Client: The target is a DUF1476 domain-containing protein from Hyphomicrobiales, possibly just one domain of it: MTTFDKREEAFEKQFVMDEELKFKAAARRNRLLGLWAAERLGLAGTEADSYARQVVVAEFDEGGDNAVVAKVNGDLAAKGVNPGEEEIRARMDELMAKAVAQVKAGL

The starting nanobody, numbered sequentially along its chain, is: DVQLVESGGGVVQPGGSLRLSCVASGYTVRYLIVGWYRQAPGKEREKVAHIDVDDYTEYADSAKGRFTISRDESKNTVYLQMNSLRPEDTAAYYCRAYILSRGEPYWGQGTLVTVSS

The predicted pose of the binder on its target:
């Protein structure tokens, strides 16, 4: 095994680890956002967990962060909270940073 | 490159069963949200079921109690077991995968299911 082979193997390992970090952080962020919204919807316990799971999956059904924003904003608006999409996106950015930190810390 | 290949479609009588397979290549099904969709002639495509990365499942009302979605990581495959089939289940069935870490959807080319007496 040459020096180039070792460097190529190290690069491939880092790429796989980076993909896993991105996956865990994205899932964590959407879960954290869902729990944040569930509290404001008056949900607790298993109902809050179920709502958070729905938020994680919203990206799948409608594609991308726009689907997550639309779901959370719409659900909150139906309860009269009305944060607006800009505030939801700002919250998602805060929670992504938190999610990345938590995943890196092994939490 | 991620590819999805569906199989297992065919012609069955009402009340019959079929198992659809969606084999992924180029990515592990472990990190995918996978759904089955169908489109009958002249109808809009609709979601039938999905399975998320934690193996939680959801079903359309038309599929509940009759269809089961499952994941087999060892074969890199997602299945849709369809029981008690009805003529209204006749459609092209498509597998859709979503890579959460990349924000990217992928579609298979479909497999045809015909339920007729």
């Amino acid at each position: 095994m040459t020096t180039f082979d070792k460097r190529e193997e190290a690069f491939e390992k880092q790429f796989v680890m980076d993909e896993e970090l991105k996956f865990k952080a994205a899932a964590r962020r959407n879960r954290l956002l869902g729990l944040w919204a569930a509290e404001r919807l008056g949900l607790a316990g298993t109902e809050a967990d179920s709502y958070a799971r729905q938020v994680v999956v919203a990206e799948f059904d409608e594609g991308g962060d726009n689907a997550v924003v639309a779901k959370v904003n719409g659900d909150l608006a139906a309860k009269g909270v009305n944060p607006g999409e800009e505030e939801i996106r700002a919250r998602m950015d805060e929670l992504m940073a938190k999610a990345v930190a938590q995943v890196k810390a092994g939490l | 490159d991620v590819q999805l290949v569906e199989s297992g479609g065919g012609v069955v009588q009402p009340g019959g069963s079929l198992r659809l397979s969606c084999v992924a290549s180029g990515y592990t099904v472990r990190y995918l949200i996978v759904g089955w969709y169908r489109q009958a002639p002249g109808k809009e495509r609709e979601k039938v079921a999905h399975i998320d990365v934690d193996d939680y499942t959801e079903y359309a009302d038309s599929a509940k109690g009759r269809f089961t979605i499952s994941r087999d990581e060892s074969k890199n495959t997602v299945y849709l077991q369809m029981n008690s089939l009805r003529p209204e289940d006749t459609a092209a069935y498509y597998c859709r995968a979503y890579i959460l870490s990349r924000g990217e959807p992928y579609w298979g080319q479909g497999t045809l299911v015909t339920v007729s007496s």

Consultant: All structures and binding changes discussed here are computational predictions, not experimental observations.

Client: The first candidate is Y31H in CDR1, where the tyrosine rests against target F23. What happens?

Consultant: Y31H is expected to help. Histidine stays against F23 and adds a hydrogen bond to target E20, so a smaller, polar ring seems to suit a spot between an aromatic and an acidic residue. This candidate becomes the parent sequence.

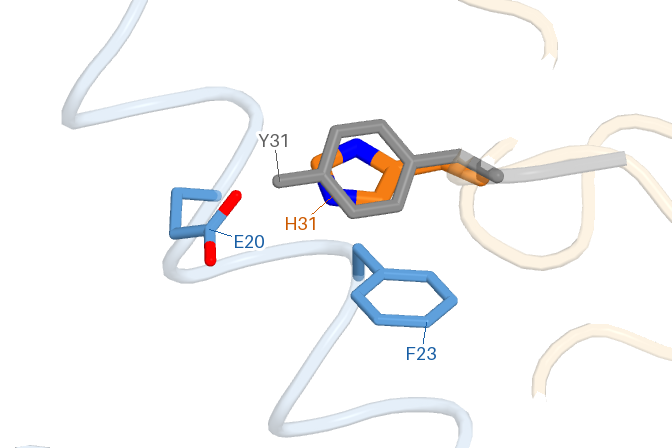
Y31H beside target E20 and F23, with the old side chain in gray, the new one in orange and target residues in blue. Dashes in these pictures mark polar contacts in a single prediction; the description keeps to bonds found in a majority of the models.

Client: What about H50R, R96G and L100F together? In CDR2, H50 lies against target V57 and F60. In CDR3, R96 hydrogen-bonds to the F60 backbone, and L100 sits on target A26 and A27.

Consultant: That is a far poorer predicted binder, with no reliable placement on the target. Glycine cannot make the arginine's side-chain hydrogen bond, and the larger residues at 50 and 100 may crowd their neighbors, but the effects cannot be separated. The parent sequence stays.

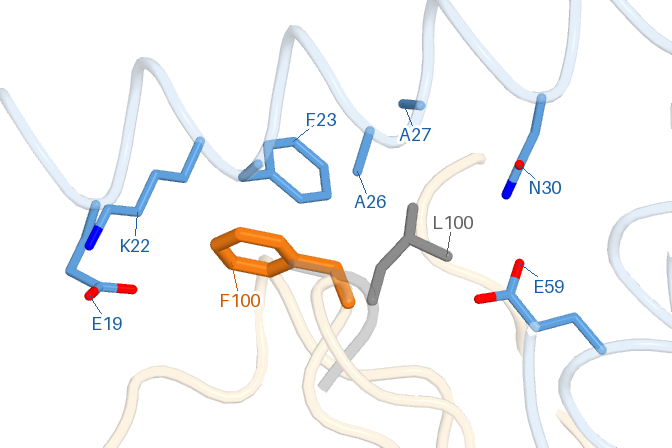
L100F, overlaid on the parent's pose, near target F23, A26, A27 and E59.

Client: And E58Q alone? This CDR2 glutamate only grazes target V57.

Consultant: It is predicted to be strongly deleterious, leaving the binding mode uncertain, and is not kept. So faint a contact does not explain so large a loss.

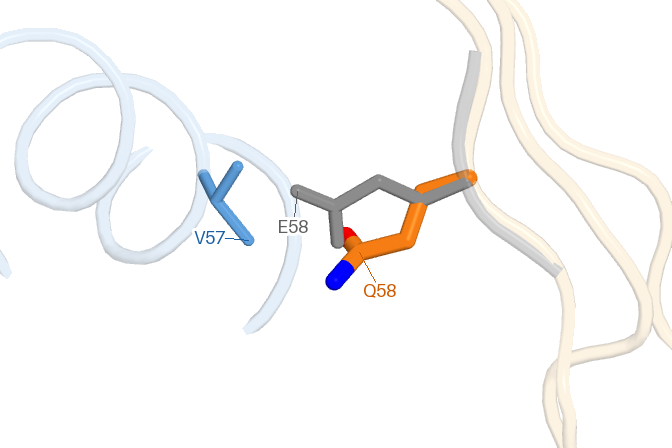
E58Q, overlaid on the parent's pose, near target V57.

Client: Suppose E58Q is paired with S101A, in CDR3, where the serine touches target K22.

Consultant: The pair is expected to hurt badly, and no dependable complex emerges. Since E58Q does that by itself, we learn little about the alanine. Neither mutation carries forward.

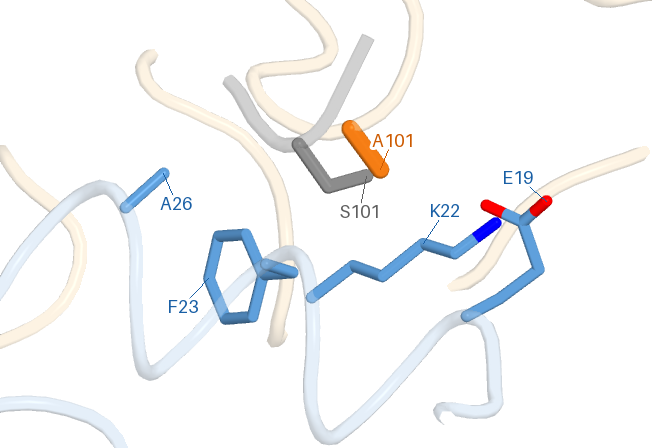
S101A with target E19, K22, F23 and A26.

Client: Next come Y27F, I33H and L100S. In CDR1, Y27 brushes target E19 and I33 presses on target F60, while L100 covers target A26 and A27.

Consultant: This candidate is a much poorer predicted binder, without a well-defined pose, so the parent sequence stands. Polar replacements for I33 and L100 plausibly weaken hydrophobic packing, though no single mutation can be blamed.

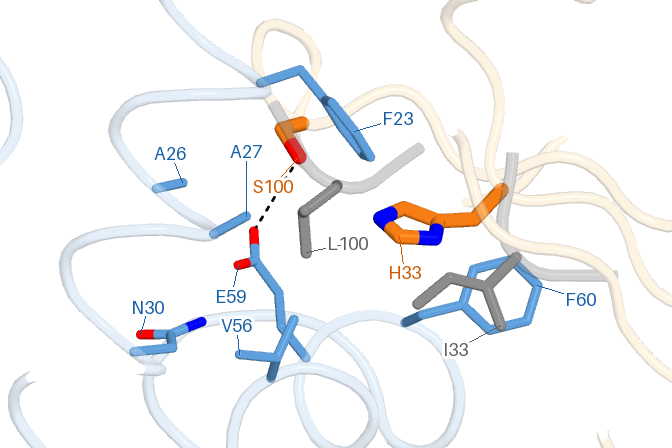
L100S and I33H among target F23, A26, A27, V56 and F60.

Client: How about R30Y with G103K? R30 in CDR1 forms a salt bridge with target E20, and G103 in CDR3 has no consistent partner.

Consultant: The combination is predicted to be neutral. Y30 has no lasting target contact, while K103 forms salt bridges with target E59 and D65 but also approaches the positively charged target R29. A gain at one site may offset a loss at the other. The parent sequence is unchanged.

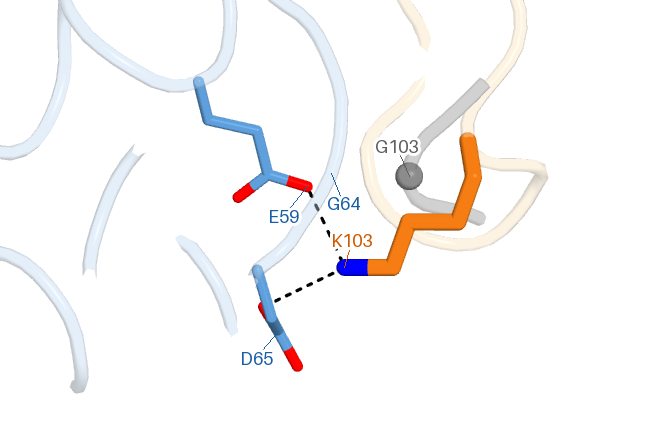
G103K near target E59, G64 and D65.

Client: What do L100N and R102S do? The leucine sits on target A26 and A27, and the CDR3 arginine pairs with target E19.

Consultant: They are expected to hurt severely and are dropped. The docking becomes uncertain, perhaps because the candidate gives up both a hydrophobic contact and a salt bridge to the same target helix.

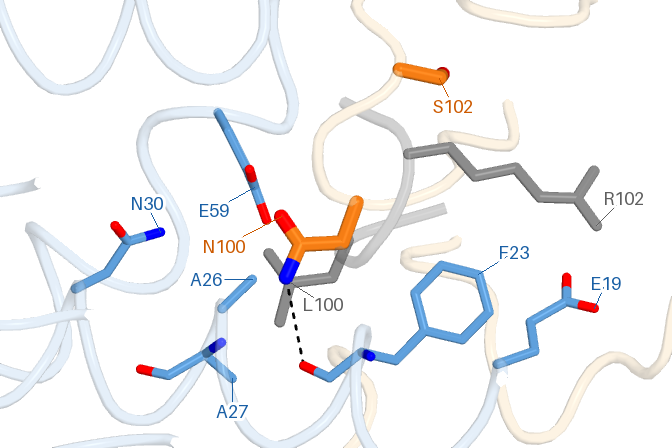
L100N and R102S near target E19, F23, A26 and A27.

Client: Then I33L on its own, replacing the isoleucine against target F60?

Consultant: I33L is predicted to be highly deleterious, with no trustworthy pose, and is set aside. Leucine has the same size and similar hydrophobicity but branches farther from the backbone. I infer that shape matters here, either against F60 or within the nanobody itself.

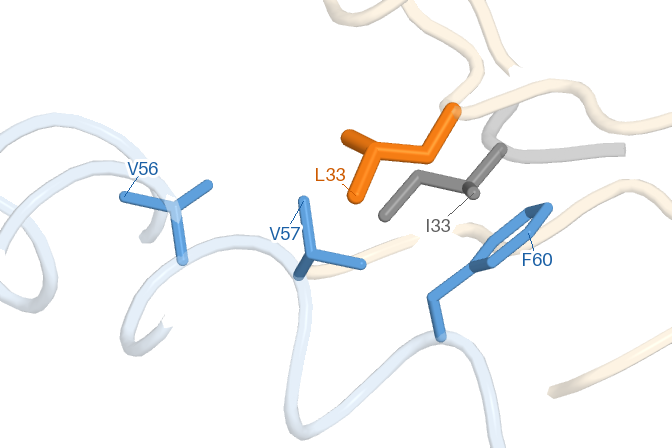
I33L beside target V56, V57 and F60.

Client: Consider I33P, V53P and G103L. I33 contacts target F60, V53 in CDR2 contacts target F23, and G103 has no regular partner.

Consultant: The result is a far poorer predicted binder that cannot be placed with confidence. Proline restricts the backbone and lacks an amide hydrogen, so either proline could distort the binding surface. The individual effects are unresolved, and we keep the parent sequence.

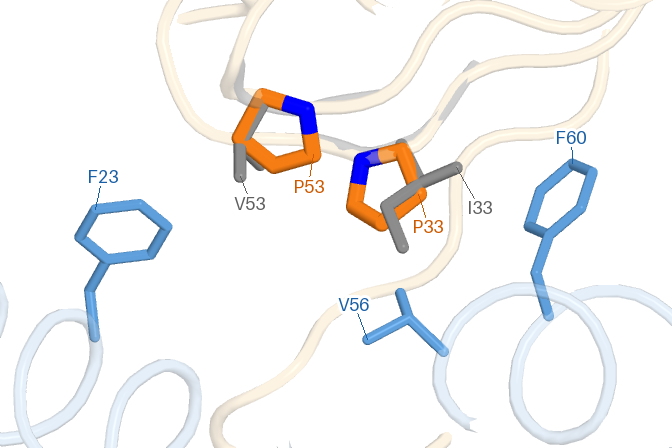
I33P and V53P, overlaid on the parent's pose, near target F23, V56 and F60.

Client: What about V53F, S101A and P105H? V53 touches target F23, S101 touches target K22, and P105 in CDR3 makes no sustained contact.

Consultant: Together they are predicted to be beneficial. F53 spans target F23, A27 and V56, A101 lies against K22 and F23, and H105 rests on target F60 and hydrogen-bonds to its backbone. Elsewhere, binder R96 gains a hydrogen bond to the backbone of target D61, and binder L100 contacts F23. Fuller coverage around the target's phenylalanines is a likely reason, but the credit belongs to the set. All three enter the parent sequence.

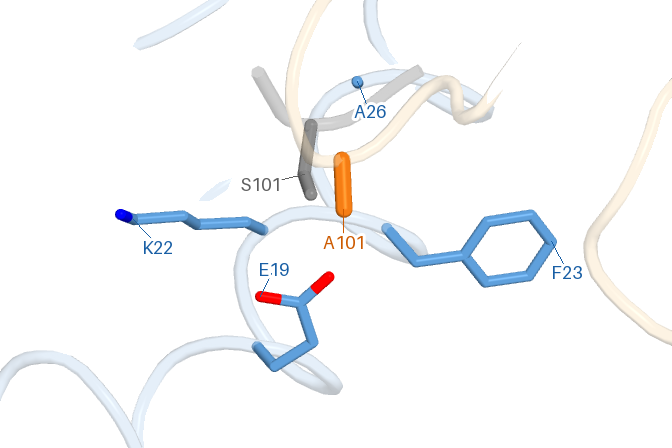
S101A alongside target E19, K22, F23 and A26.

Client: Now Y27R, Y98K and L100D. Y27 currently hydrogen-bonds to target E19. Y98 in CDR3 hydrogen-bonds to target E59 and lies against E59 and F60, and L100 covers target F23, A26 and A27.

Consultant: Those are expected to hurt greatly and are not adopted. No convincing pose remains. Placing charges against largely nonpolar surface is probably costly, especially an aspartate where leucine sat, although the mutations are not isolated.

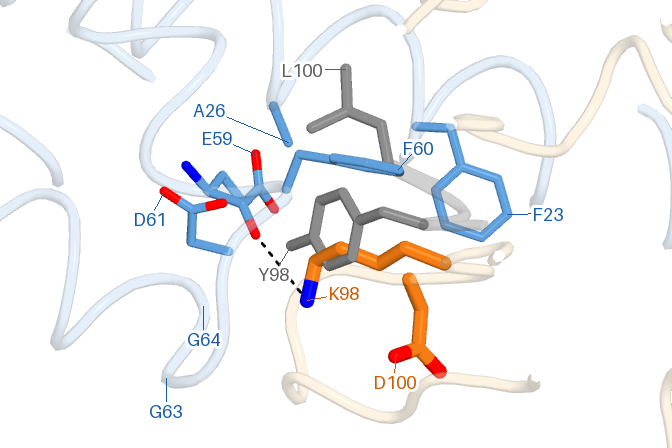
Y98K and L100D near target F23, A26, E59 and F60.

Client: And Y56R, in CDR2, where the tyrosine lies along target R53?

Consultant: It is a poorer predicted binder. The arginine still touches R53, but now brings positive charge next to positive charge. Repulsion is the likely cost, and the parent sequence keeps its tyrosine.

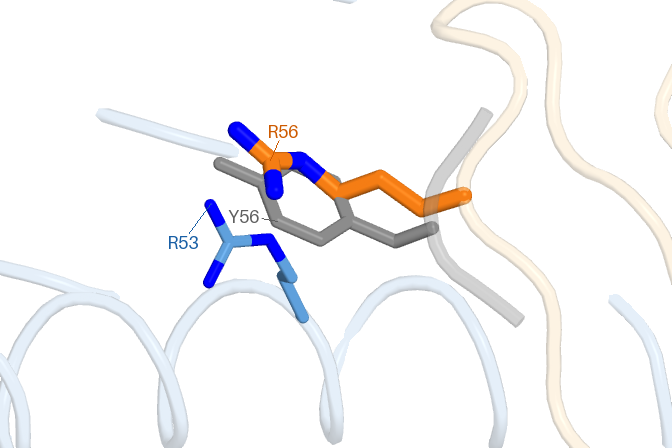
Y56R next to target R53.

Client: What does G103K do alone? The glycine still has no stable contact.

Consultant: On this parent sequence it is expected to help, and it is carried forward. The lysine again forms salt bridges with target E59 and D65, apparently outweighing its closeness to target R29. That suggests R30Y cancelled the benefit earlier, though the parent sequence has also changed since then.

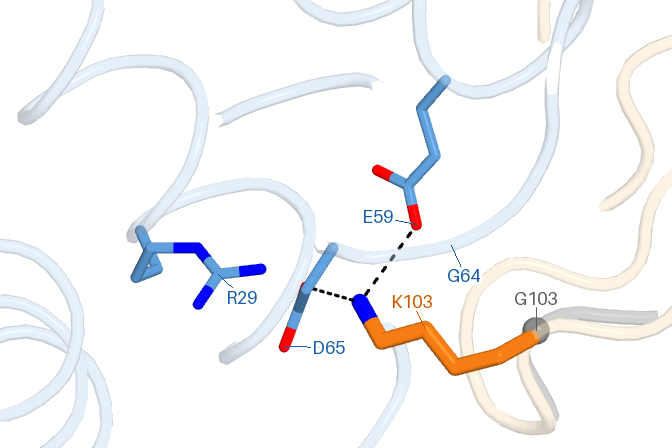
G103K among target R29, E59, G64 and D65.

Client: Next are V34L and H50N. V34 in CDR1 only skims target F60, while H50 lies against target V57 and F60.

Consultant: This pair gives a better predicted binder and becomes the parent sequence. L34 remains marginal, and N50 keeps F60 but lets go of V57. Binder I33 now reaches V57, binder K47 leans on F60, and binder H31 trades its hydrogen bond to target E20 for simple packing. The smaller residue at 50 may let its neighbors settle closer, but I cannot separate its contribution from that of L34.

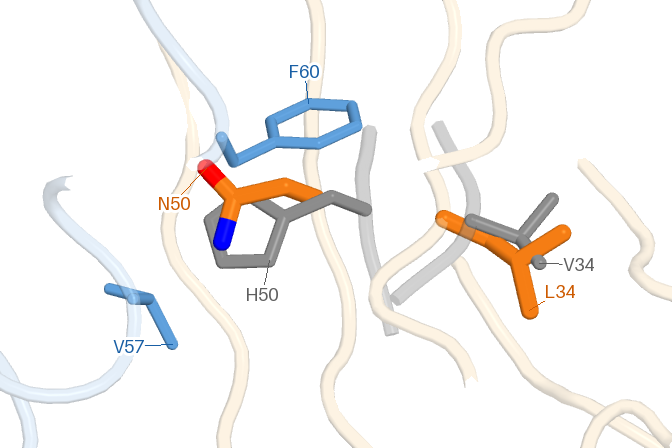
H50N and V34L near target V57 and F60.

Client: How about D52Y, D55E and A101M? In CDR2, D52 contacts target V57 and D55 grazes target R53. A101 sits against target E19, K22 and F23.

Consultant: The set is predicted to be strongly deleterious, with no credible bound arrangement. Every replacement is larger, so crowding is plausible, though where it arises is unclear. None is kept.

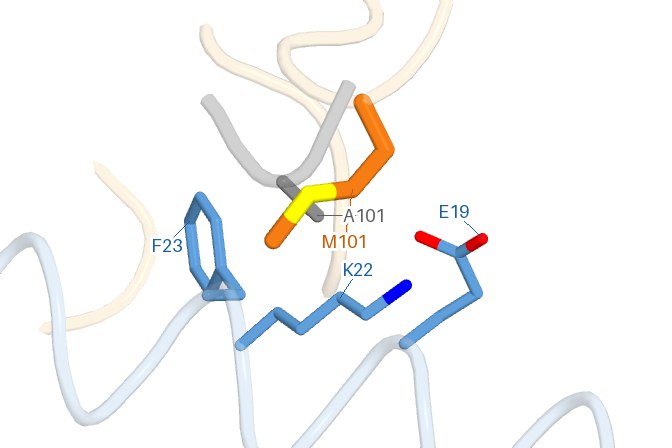
A101M with target E19, K22 and F23.

Client: And N50Q, where the asparagine touches target F60?

Consultant: N50Q is expected to hurt a great deal. Glutamine still touches F60, but binder D54 loses its backbone hydrogen bond to target R53, and binder Y56 loses contact with target Q54 and V57. The longer, more flexible amide may nudge CDR2 away from the helix. The asparagine stays.

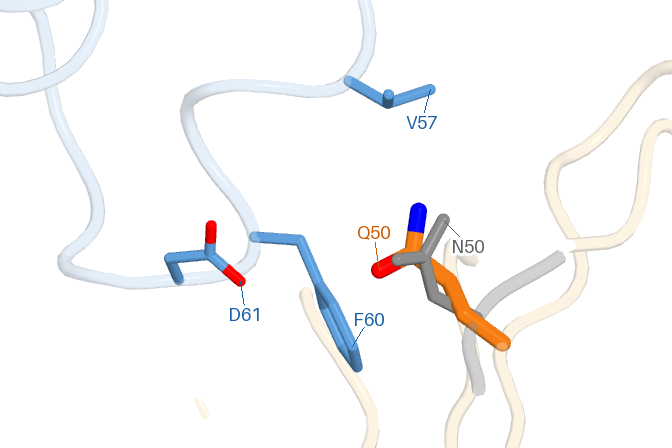
N50Q beside target V57, F60 and D61.

Client: Which design comes out best overall?

Consultant: The one carrying Y31H, V34L, H50N, V53F, S101A, G103K and P105H. It is a far better predicted binder than the start, with a confidently modelled interface. Its sequence is: DVQLVESGGGVVQPGGSLRLSCVASGYTVRHLILGWYRQAPGKEREKVANIDFDDYTEYADSAKGRFTISRDESKNTVYLQMNSLRPEDTAAYYCRAYILARKEHYWGQGTLVTVSS

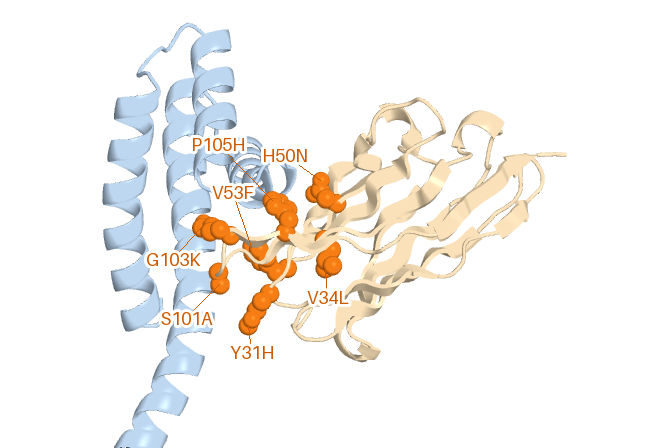
The final complex, with the target in pale blue, the binder in pale orange and side chains that differ from the start as orange spheres.

Client: So what does this target want from a binder?

Consultant: The predictions favor close packing around target F23 and F60. On the F23 side, that means a small polar ring at binder 31, phenylalanine at 53, leucine at 100 and a small residue at 101, with F53 and L100 also covering target A27. Around F60, they favor isoleucine at binder 33, tyrosines at 37 and 98, and a compact asparagine at 50, while binder R96 and H105 hydrogen-bond to the target backbone. Several of these preferences rest on combined mutations or modelled contacts alone.

They also favor positive side chains facing the target's acids: binder R102 at E19, K47 at D61, and K103 at E59 and D65. Positive charge is disfavored at binder 56, where tyrosine suits target R53 better.

The clearest things to avoid are I33L, N50Q and the unexplained E58Q, each conservative in appearance yet predicted to be very costly alone. More tentatively, avoid polar or charged replacements for binder L100, prolines at 33 and 53, and added bulk at 52, 55 and 101.